# Mutating a minibinder against a YCII-related protein

A proline set within a helix lay at the center of the binding site on the target, a YCII-related domain-containing protein from Actinomycetota. Facing it was a helical minibinder of 70 residues.

Target sequence: MATFLLSHHHTAVQCAPMFAAWRGFASPLRHRDALSSCPHGGHGLWWLVEAPDEAAALGQLPECVSRQTEVTRVRPFPIP

Starting binder: GLSKKEKKAYKELYELIEKNKDKILSSMEKSMGMSKKEAKKVLKILLEDVKEAKMSEEMAEINIKSLKNQ

Folding the sequences together gives this model.
């Protein structure tokens, strides 16, 4: 198991259909908060997820969402 | 029941989605990688959610702003 940052970006016209795409999708991310710039006029969504690998991390998103999502393995790291 | 303000927001959003539906469908197919059939299905789900007020008022306002500022 590792921690991944999922970094998703969409366009203005994609905002509504992006959220609608979650209907009927089985994911532990449903009904949880994501970090989002959408309330501030942006089009970004970010999740921290636990998964065994990148494919499994991206698999927690609907396919159309994951196509516009970057995955980065992360861990806590001290800032001096 | 929905307040008068909530009903107005959902009606406005419904109209904006209909007005922009070809652009929305094109973007769903082109960059979101959906087939035409899949894109039409998601659009139907979206319109149904708005009509039935299954979307929060905050989310509806975000979507209204996004469609107006595109």
């Amino acid at each position: 198991m590792a921690t991944f940052l999922l970094s998703h970006h969409h366009t203005a016209v994609q905002c509504a259909p992006m959220f609608a795409a979650w209907r009927g999708f089985a994911s532990p991310l449903r009904h949880r908060d994501a970090l989002s710039s959408c309330p501030h006029g942006g089009h970004g969504l970010w999740w921290l997820v636990e998964a065994p690998d990148e494919a499994a991390a991206l698999g927690q998103l609907p396919e159309c969402v994951s196509r516009q999502t970057e995955v980065t393995r992360v861990r806590p790291f001290p800032i001096p | 029941g929905l307040s008068k303000k909530e009903k107005k927001a959902y009606k406005e959003l419904y109209e904006l989605i209909e007005k922009n539906k070809d652009k929305i469908l094109s973007s769903m197919e082109k960059s979101m990688g959906m087939s035409k059939k899949e894109a039409k299905k998601v659009l139907k789900i979206l319109l149904e959610d708005v009509k039935e007020a299954k979307m929060s008022e905050e989310m509806a306002e975000i979507n209204i702003k996004s469609l107006k500022n595109q």

All structures and effects on binding described here were computed, not measured.

That proline, target Pro17, was surrounded by Ile24 and Met28 from the binder's first helix and Val42 and Leu46 from its second. The third helix reached target Phe19, Cys38 and Pro39. Each round mutated the template, meaning the best binder so far, and was judged against it.

## Round 1: leucine in place of Glu57, phenylalanine in place of Asn63

These third-helix mutations came out ahead in the prediction, and both entered the template. Asn63 had touched target Ala16 and hydrogen-bonded to its backbone, whereas Phe63 lay against target Cys15, Ala16 and Phe19. Position 57 made no lasting contact in either form. Covering that nonpolar patch probably helped, although the mutations were not separated here.

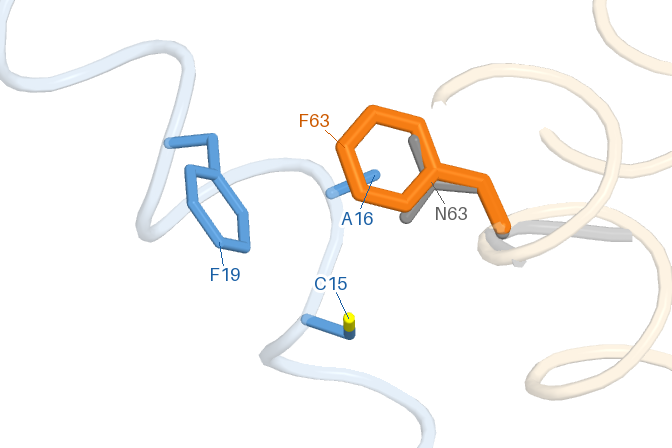
Phenylalanine (orange) in place of binder Asn63 (gray), with target Cys15, Ala16 and Phe19 in blue. These views use one predicted model apiece and draw its polar contacts as dashes; the description keeps to bonds found in a majority of the models.

## Round 2: aspartate in place of Ser27, leucine in place of Ile45

The pair was computed to be unfavorable and was dropped. In the first helix, Asp27 kept serine's hydrogen bond to target Gln14 and added contact with Val13, while binder Ser31 lost its bonds to target Gln14 and Gln68. In the second helix, Leu45 rested on target Arg23 as isoleucine had. Neither mutation could be blamed individually.

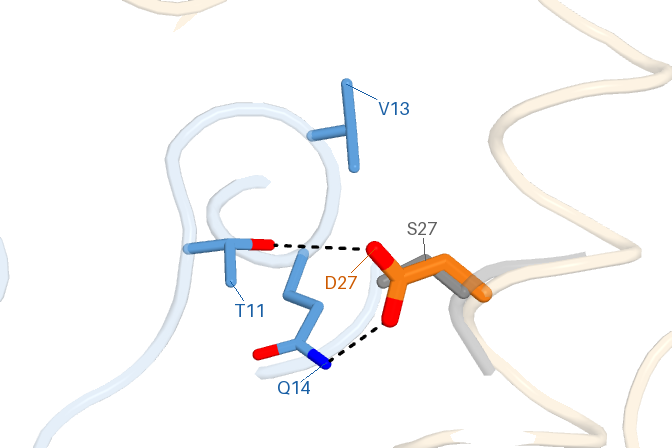
Aspartate in place of Ser27, with target Thr11, Val13 and Gln14.

## Round 3: asparagine in place of Ser31, histidine in place of Ile45

Together these were predicted to be tolerated, without gain, so the template stood. Asn31 gave up serine's hydrogen bonds to target Gln14 and Gln68, and His45 preserved the contact with target Arg23. This suggested that those bonds added little, as often happens when water can satisfy the same groups.

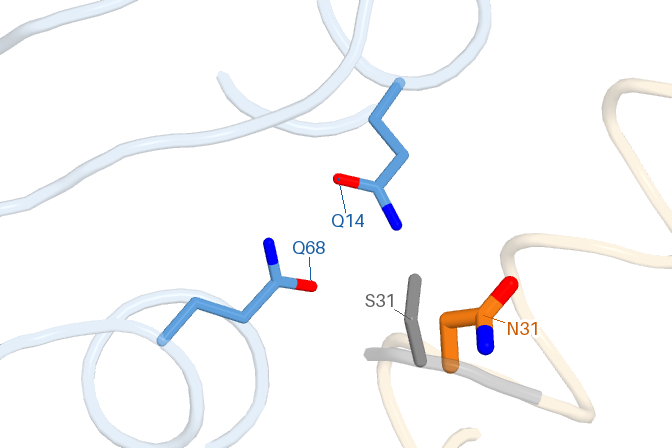
Asparagine in place of Ser31, with target Gln14 and Gln68.

## Round 4: glycine in place of Ser27, alanine in place of Met28

The modelled interface deteriorated sharply, and neither mutation was kept. Gly27 lost the hydrogen bond to target Gln14, Ala28 fell short of target Pro17, and binder Leu46 also left the proline. Uncovering Pro17 was a plausible cause, but so was glycine's tendency to loosen a helix.

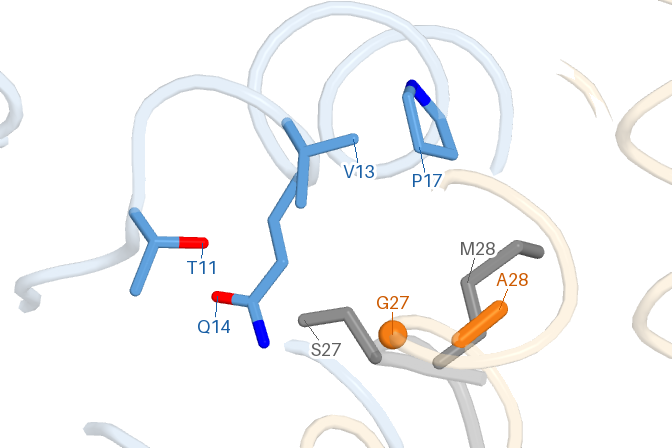
Glycine and alanine in place of Ser27 and Met28, with target Thr11, Val13, Gln14 and Pro17.

## Round 5: histidine in place of Phe63

Histidine came out about level in the prediction, and phenylalanine stayed. The new ring met the same target residues, Cys15, Ala16 and Phe19. A flat side chain spanning the patch apparently served even when it was more polar.

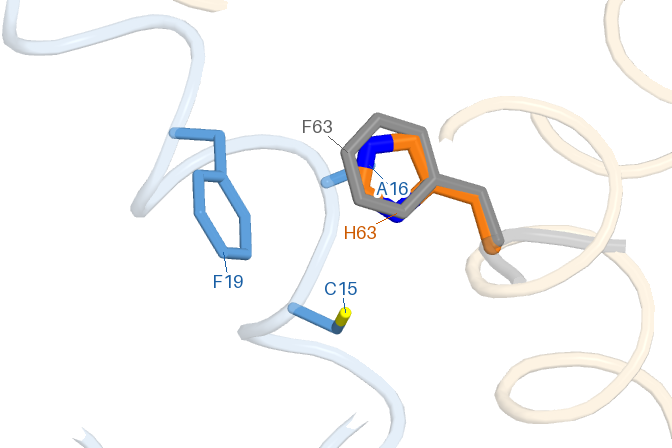
Histidine in place of Phe63, with target Cys15, Ala16 and Phe19.

## Round 6: threonine in place of Ser27

Threonine was predicted to be advantageous and joined the template. It traded serine's hydrogen bond to target Gln14 for contact with target Val13, which plausibly suited its extra methyl group. Binder Met32 gained contact with target Pro17 as Leu46 lost it. Binder Ser31 again lost its hydrogen bonds, making their loss a poor explanation for round 2.

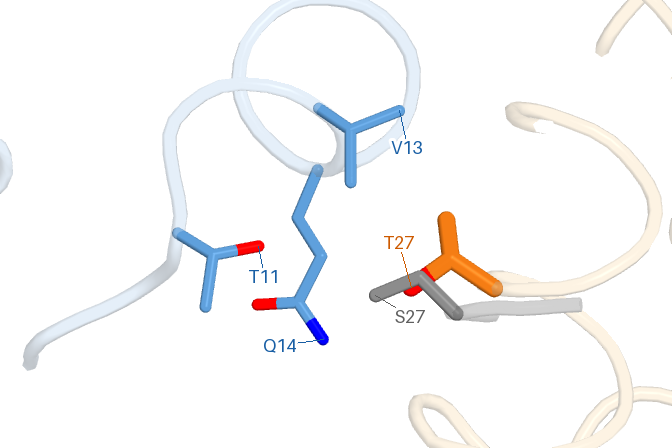
Threonine in place of Ser27, with target Thr11, Val13 and Gln14.

## Round 7: serine in place of Glu58

This third-helix mutation left the design less likely to bind, by the model, and was discarded. Glu58 had only grazed target Pro39, and serine made no persistent contact. The contacts did not explain the result, though serine's weaker preference for helices may have contributed.

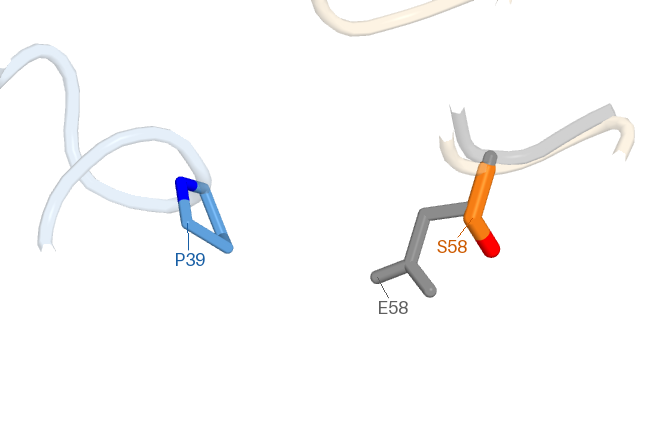
Serine in place of Glu58, with target Pro39.

## Round 8: lysine in place of Asp49

Lysine came out behind in the prediction, so aspartate remained. From the second helix, Asp49 had formed a salt bridge with target Arg23, which lysine hardly reached. Binder Lys54 no longer sat near that arginine, but easing this repulsion apparently did not repay the lost attraction.

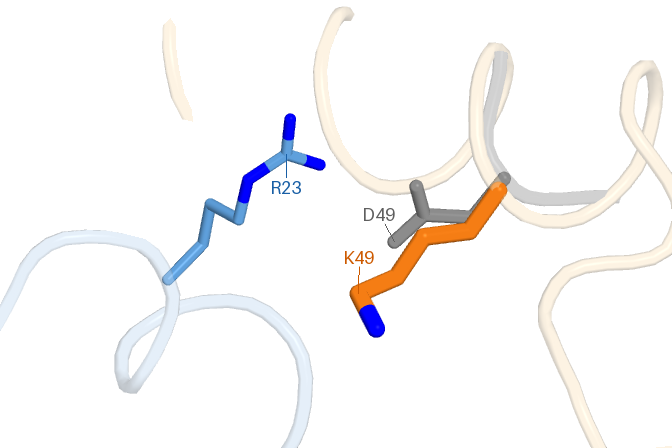
Lysine in place of Asp49, with target Arg23.

## Round 9: aspartate in place of Ser31, arginine in place of Glu38

The modelled interface improved, and both mutations were carried forward. Glu38, in the second helix, had lacked a steady partner, whereas Arg38 donated a hydrogen bond to the backbone of target Ala21. Asp31 remained peripheral, skimming target Gln14, Arg67 and Gln68, and binder Thr27 gained a bond to Gln14. The new bonds, or a negative charge near Arg67, could have been responsible.

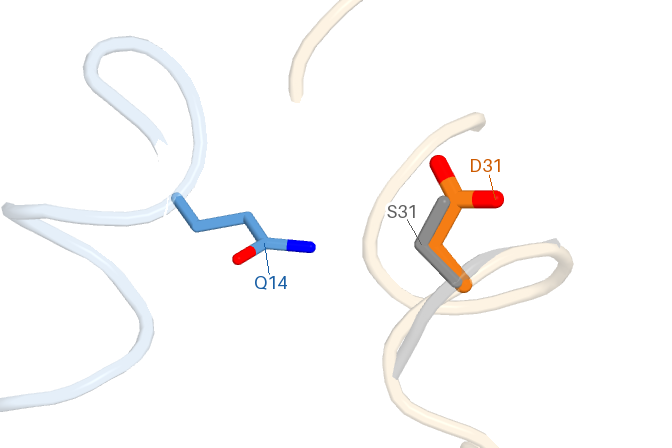
Aspartate in place of Ser31, with target Gln14.

## Round 10: aspartate in place of Met34

This mutation was predicted to be highly damaging and was not adopted. Met34, in the loop after the first helix, had leaned on target Cys64. Aspartate only brushed Cys64 and nearby Arg67, and binder Met32 came off target Pro17. A short, charged side chain seemed a poor replacement for nonpolar cover.

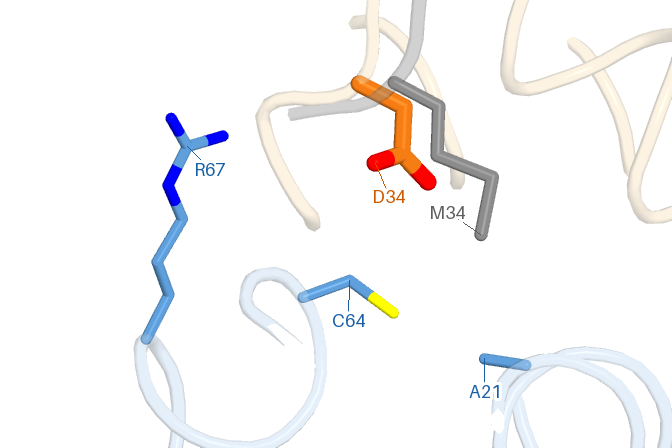
Aspartate in place of Met34, with target Ala21, Cys64 and Arg67.

## Round 11: glutamine in place of Met32

Glutamine fell far behind in the prediction, leaving the template unchanged. Met32, late in the first helix, had nestled among target Gln14, Pro17, Met18 and Cys64. Gln32 lost Pro17 and Met18 while gaining a hydrogen bond to target Gln68 and a backbone one with Arg67. Since the side chains are similar in size, the result pointed to a need for hydrophobicity.

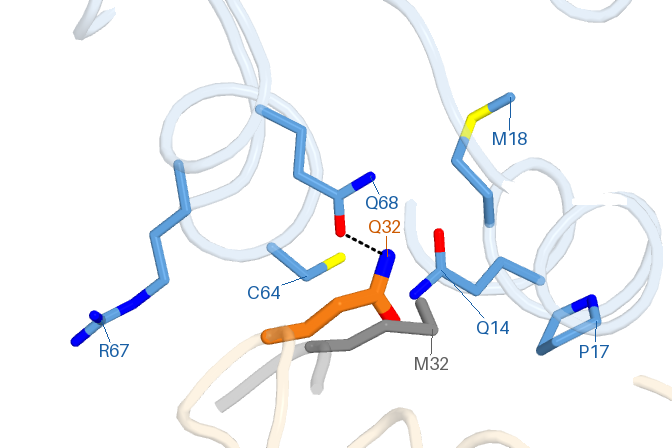
Glutamine in place of Met32, with target Gln14, Pro17, Met18, Cys64, Arg67 and Gln68.

## Round 12: glutamate in place of Ile62

Computed to be strongly unfavorable, this third-helix mutation was rejected. Ile62 had covered target Cys38 and Pro39, but glutamate left both and made only glancing contact with target His43. The disturbance reached the first helix, where Ile24 and Thr27 lost target contacts. A charge at this nonpolar spot probably shifted the whole binder.

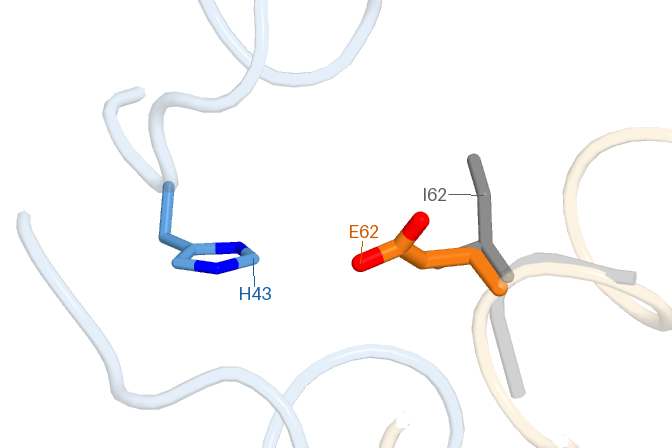
Glutamate in place of Ile62, with target His43 and the old binder overlaid on the new pose.

## Round 13: leucine in place of Ile24, valine in place of Ile62

The pair was computed to be roughly neutral, and the template was retained. Val62 still covered target Cys38 and Pro39, suggesting that a smaller nonpolar residue could do this job. Leu24 kept target Pro17 and added Val13, while binder Thr27 disengaged from target Gln14.

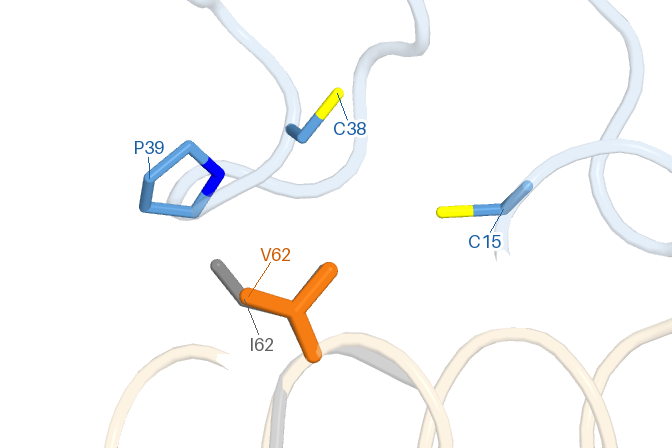
Valine in place of Ile62, with target Cys15, Cys38 and Pro39.

## Round 14: phenylalanine in place of Met32, tyrosine in place of Val42

By the model, this design was much less likely to bind, and it was set aside. Phe32 kept methionine's partners. Val42 had fitted against target Pro17, Ala20 and Ala21, whereas Tyr42 merely skimmed Ala20, Ala21 and Arg23. Binder Met34, Arg38 and Leu46 also lost contacts. Either ring, or both, may have been too bulky for close approach.

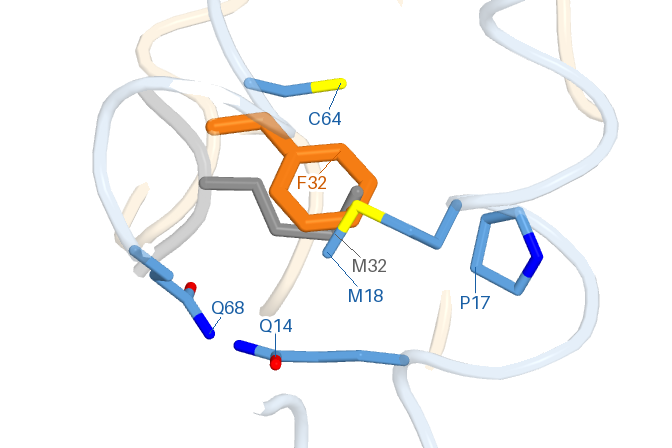
Phenylalanine in place of Met32, with target Gln14, Pro17, Met18, Cys64 and Gln68.

## Round 15: leucine in place of Ile24

Alone, leucine was predicted to be tolerated but no better, so isoleucine stayed. Leu24 again touched target Val13 as well as Pro17, and binder Thr27 again lost its hydrogen bond to target Gln14. Comparison with round 13 implied that Val62 had also been close to neutral.

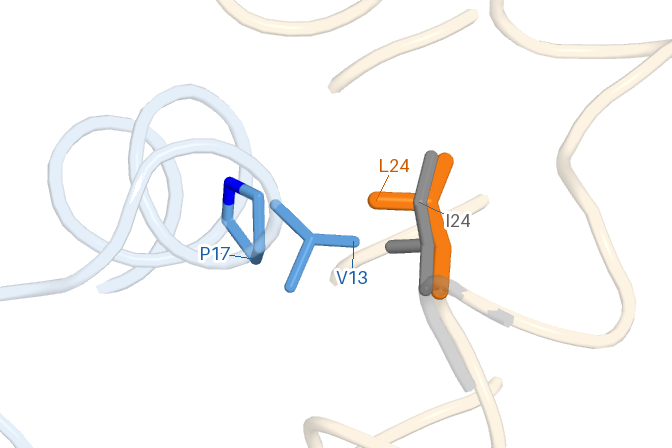
Leucine in place of Ile24, with target Val13 and Pro17.

## Round 16: valine in place of Phe63

With valine the modelled interface deteriorated greatly, and the ring was kept. Val63 held target Ala16 but missed Cys15 and Phe19, and binder Arg38, Val42 and Gln70 lost contacts too. Given histidine's result, reach and shape appeared to matter more here than hydrophobicity alone.

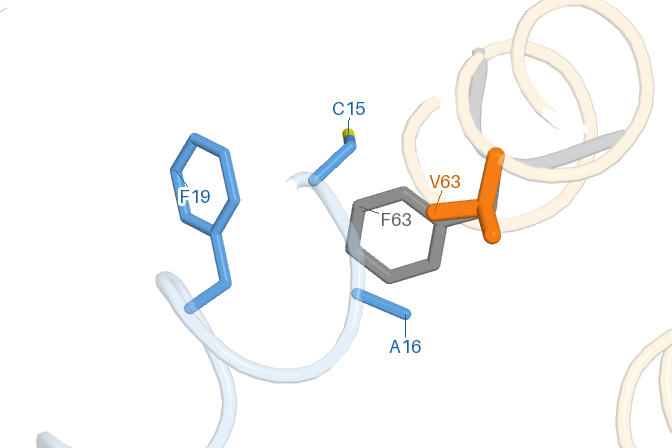
Valine in place of Phe63, with target Cys15, Ala16 and Phe19.

## Round 17: tyrosine in place of Asp31, isoleucine in place of Ser66

These mutations came out far behind in the prediction and were dropped. Tyr31 stayed as peripheral as aspartate. In the third helix, Ile66 kept target Ala12 and Cys15 and added His43, while binder Gln70 left target Val13. Such modest changes did not explain so large a decline, though crowding or the lost negative charge might have contributed.

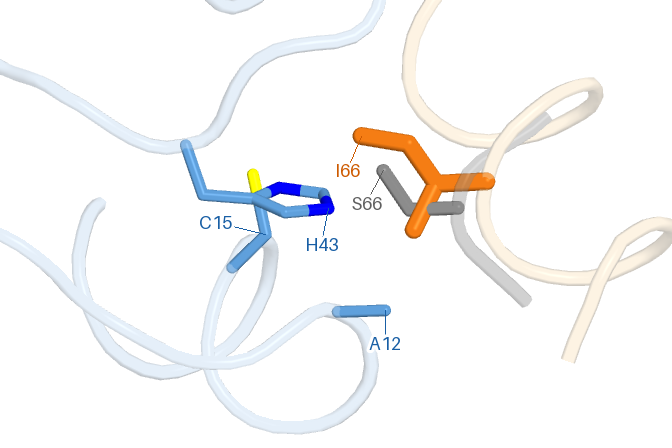
Isoleucine in place of Ser66, with target Ala12, Cys15 and His43.

## Round 18: lysine in place of Met34

Lysine was computed to be very unfavorable, and methionine remained. Lys34 still lay against target Cys64, but binder Arg38 lost its bond to target Ala21, and binder Val42 left target Ala20. With both charges faring badly, this loop position probably needed a nonpolar side chain.

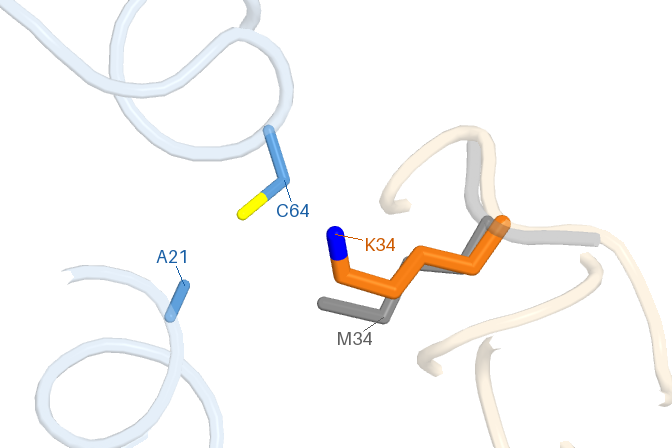
Lysine in place of Met34, with target Ala21 and Cys64.

## The final design

The best design was the template from round 9, which came out far ahead of the start in the prediction. It carried Thr27, Asp31, Arg38, Leu57 and Phe63, and its interface was modelled with confidence.

Final binder: GLSKKEKKAYKELYELIEKNKDKILSTMEKDMGMSKKRAKKVLKILLEDVKEAKMSLEMAEIFIKSLKNQ

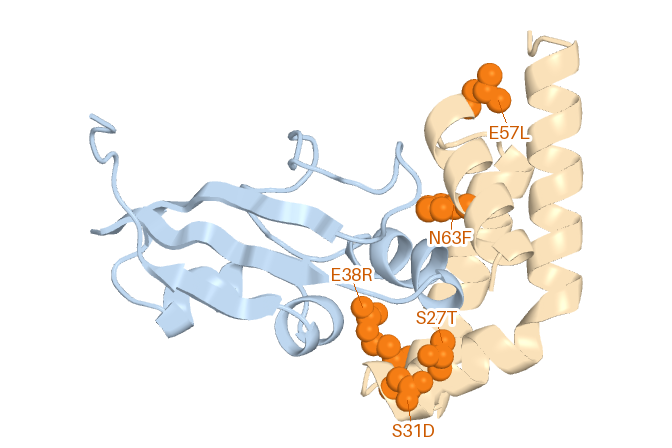
The final complex, with the target pale blue, the binder pale orange and side chains that differ from the start as orange spheres.

## What this target wanted from a binder

The predictions favored close-fitting, mostly nonpolar cover: binder Met32 and Met34 around target Met18 and Cys64, isoleucine or valine at 62 against target Cys38 and Pro39, and a phenylalanine or histidine ring at 63 reaching target Cys15 and Phe19. Target Pro17 was also enclosed by binder Met28, Val42 and isoleucine or leucine at 24.

Among polar binder residues, they favored threonine at 27 beside target Val13, aspartate at 49 opposite target Arg23, and glutamate over serine at 58. Asp31 and Arg38 were supported only as a pair, and Leu57 was never tested alone.

The predictions argued against charges at 34, glutamate at 62, glutamine at 32, valine at 63 and lysine at 49. They also disfavored shrinking 27 and 28 together, or adding bulk at 32 with 42 or at 31 with 66. At position 32, extra hydrogen bonds did not make up for lost nonpolar contact.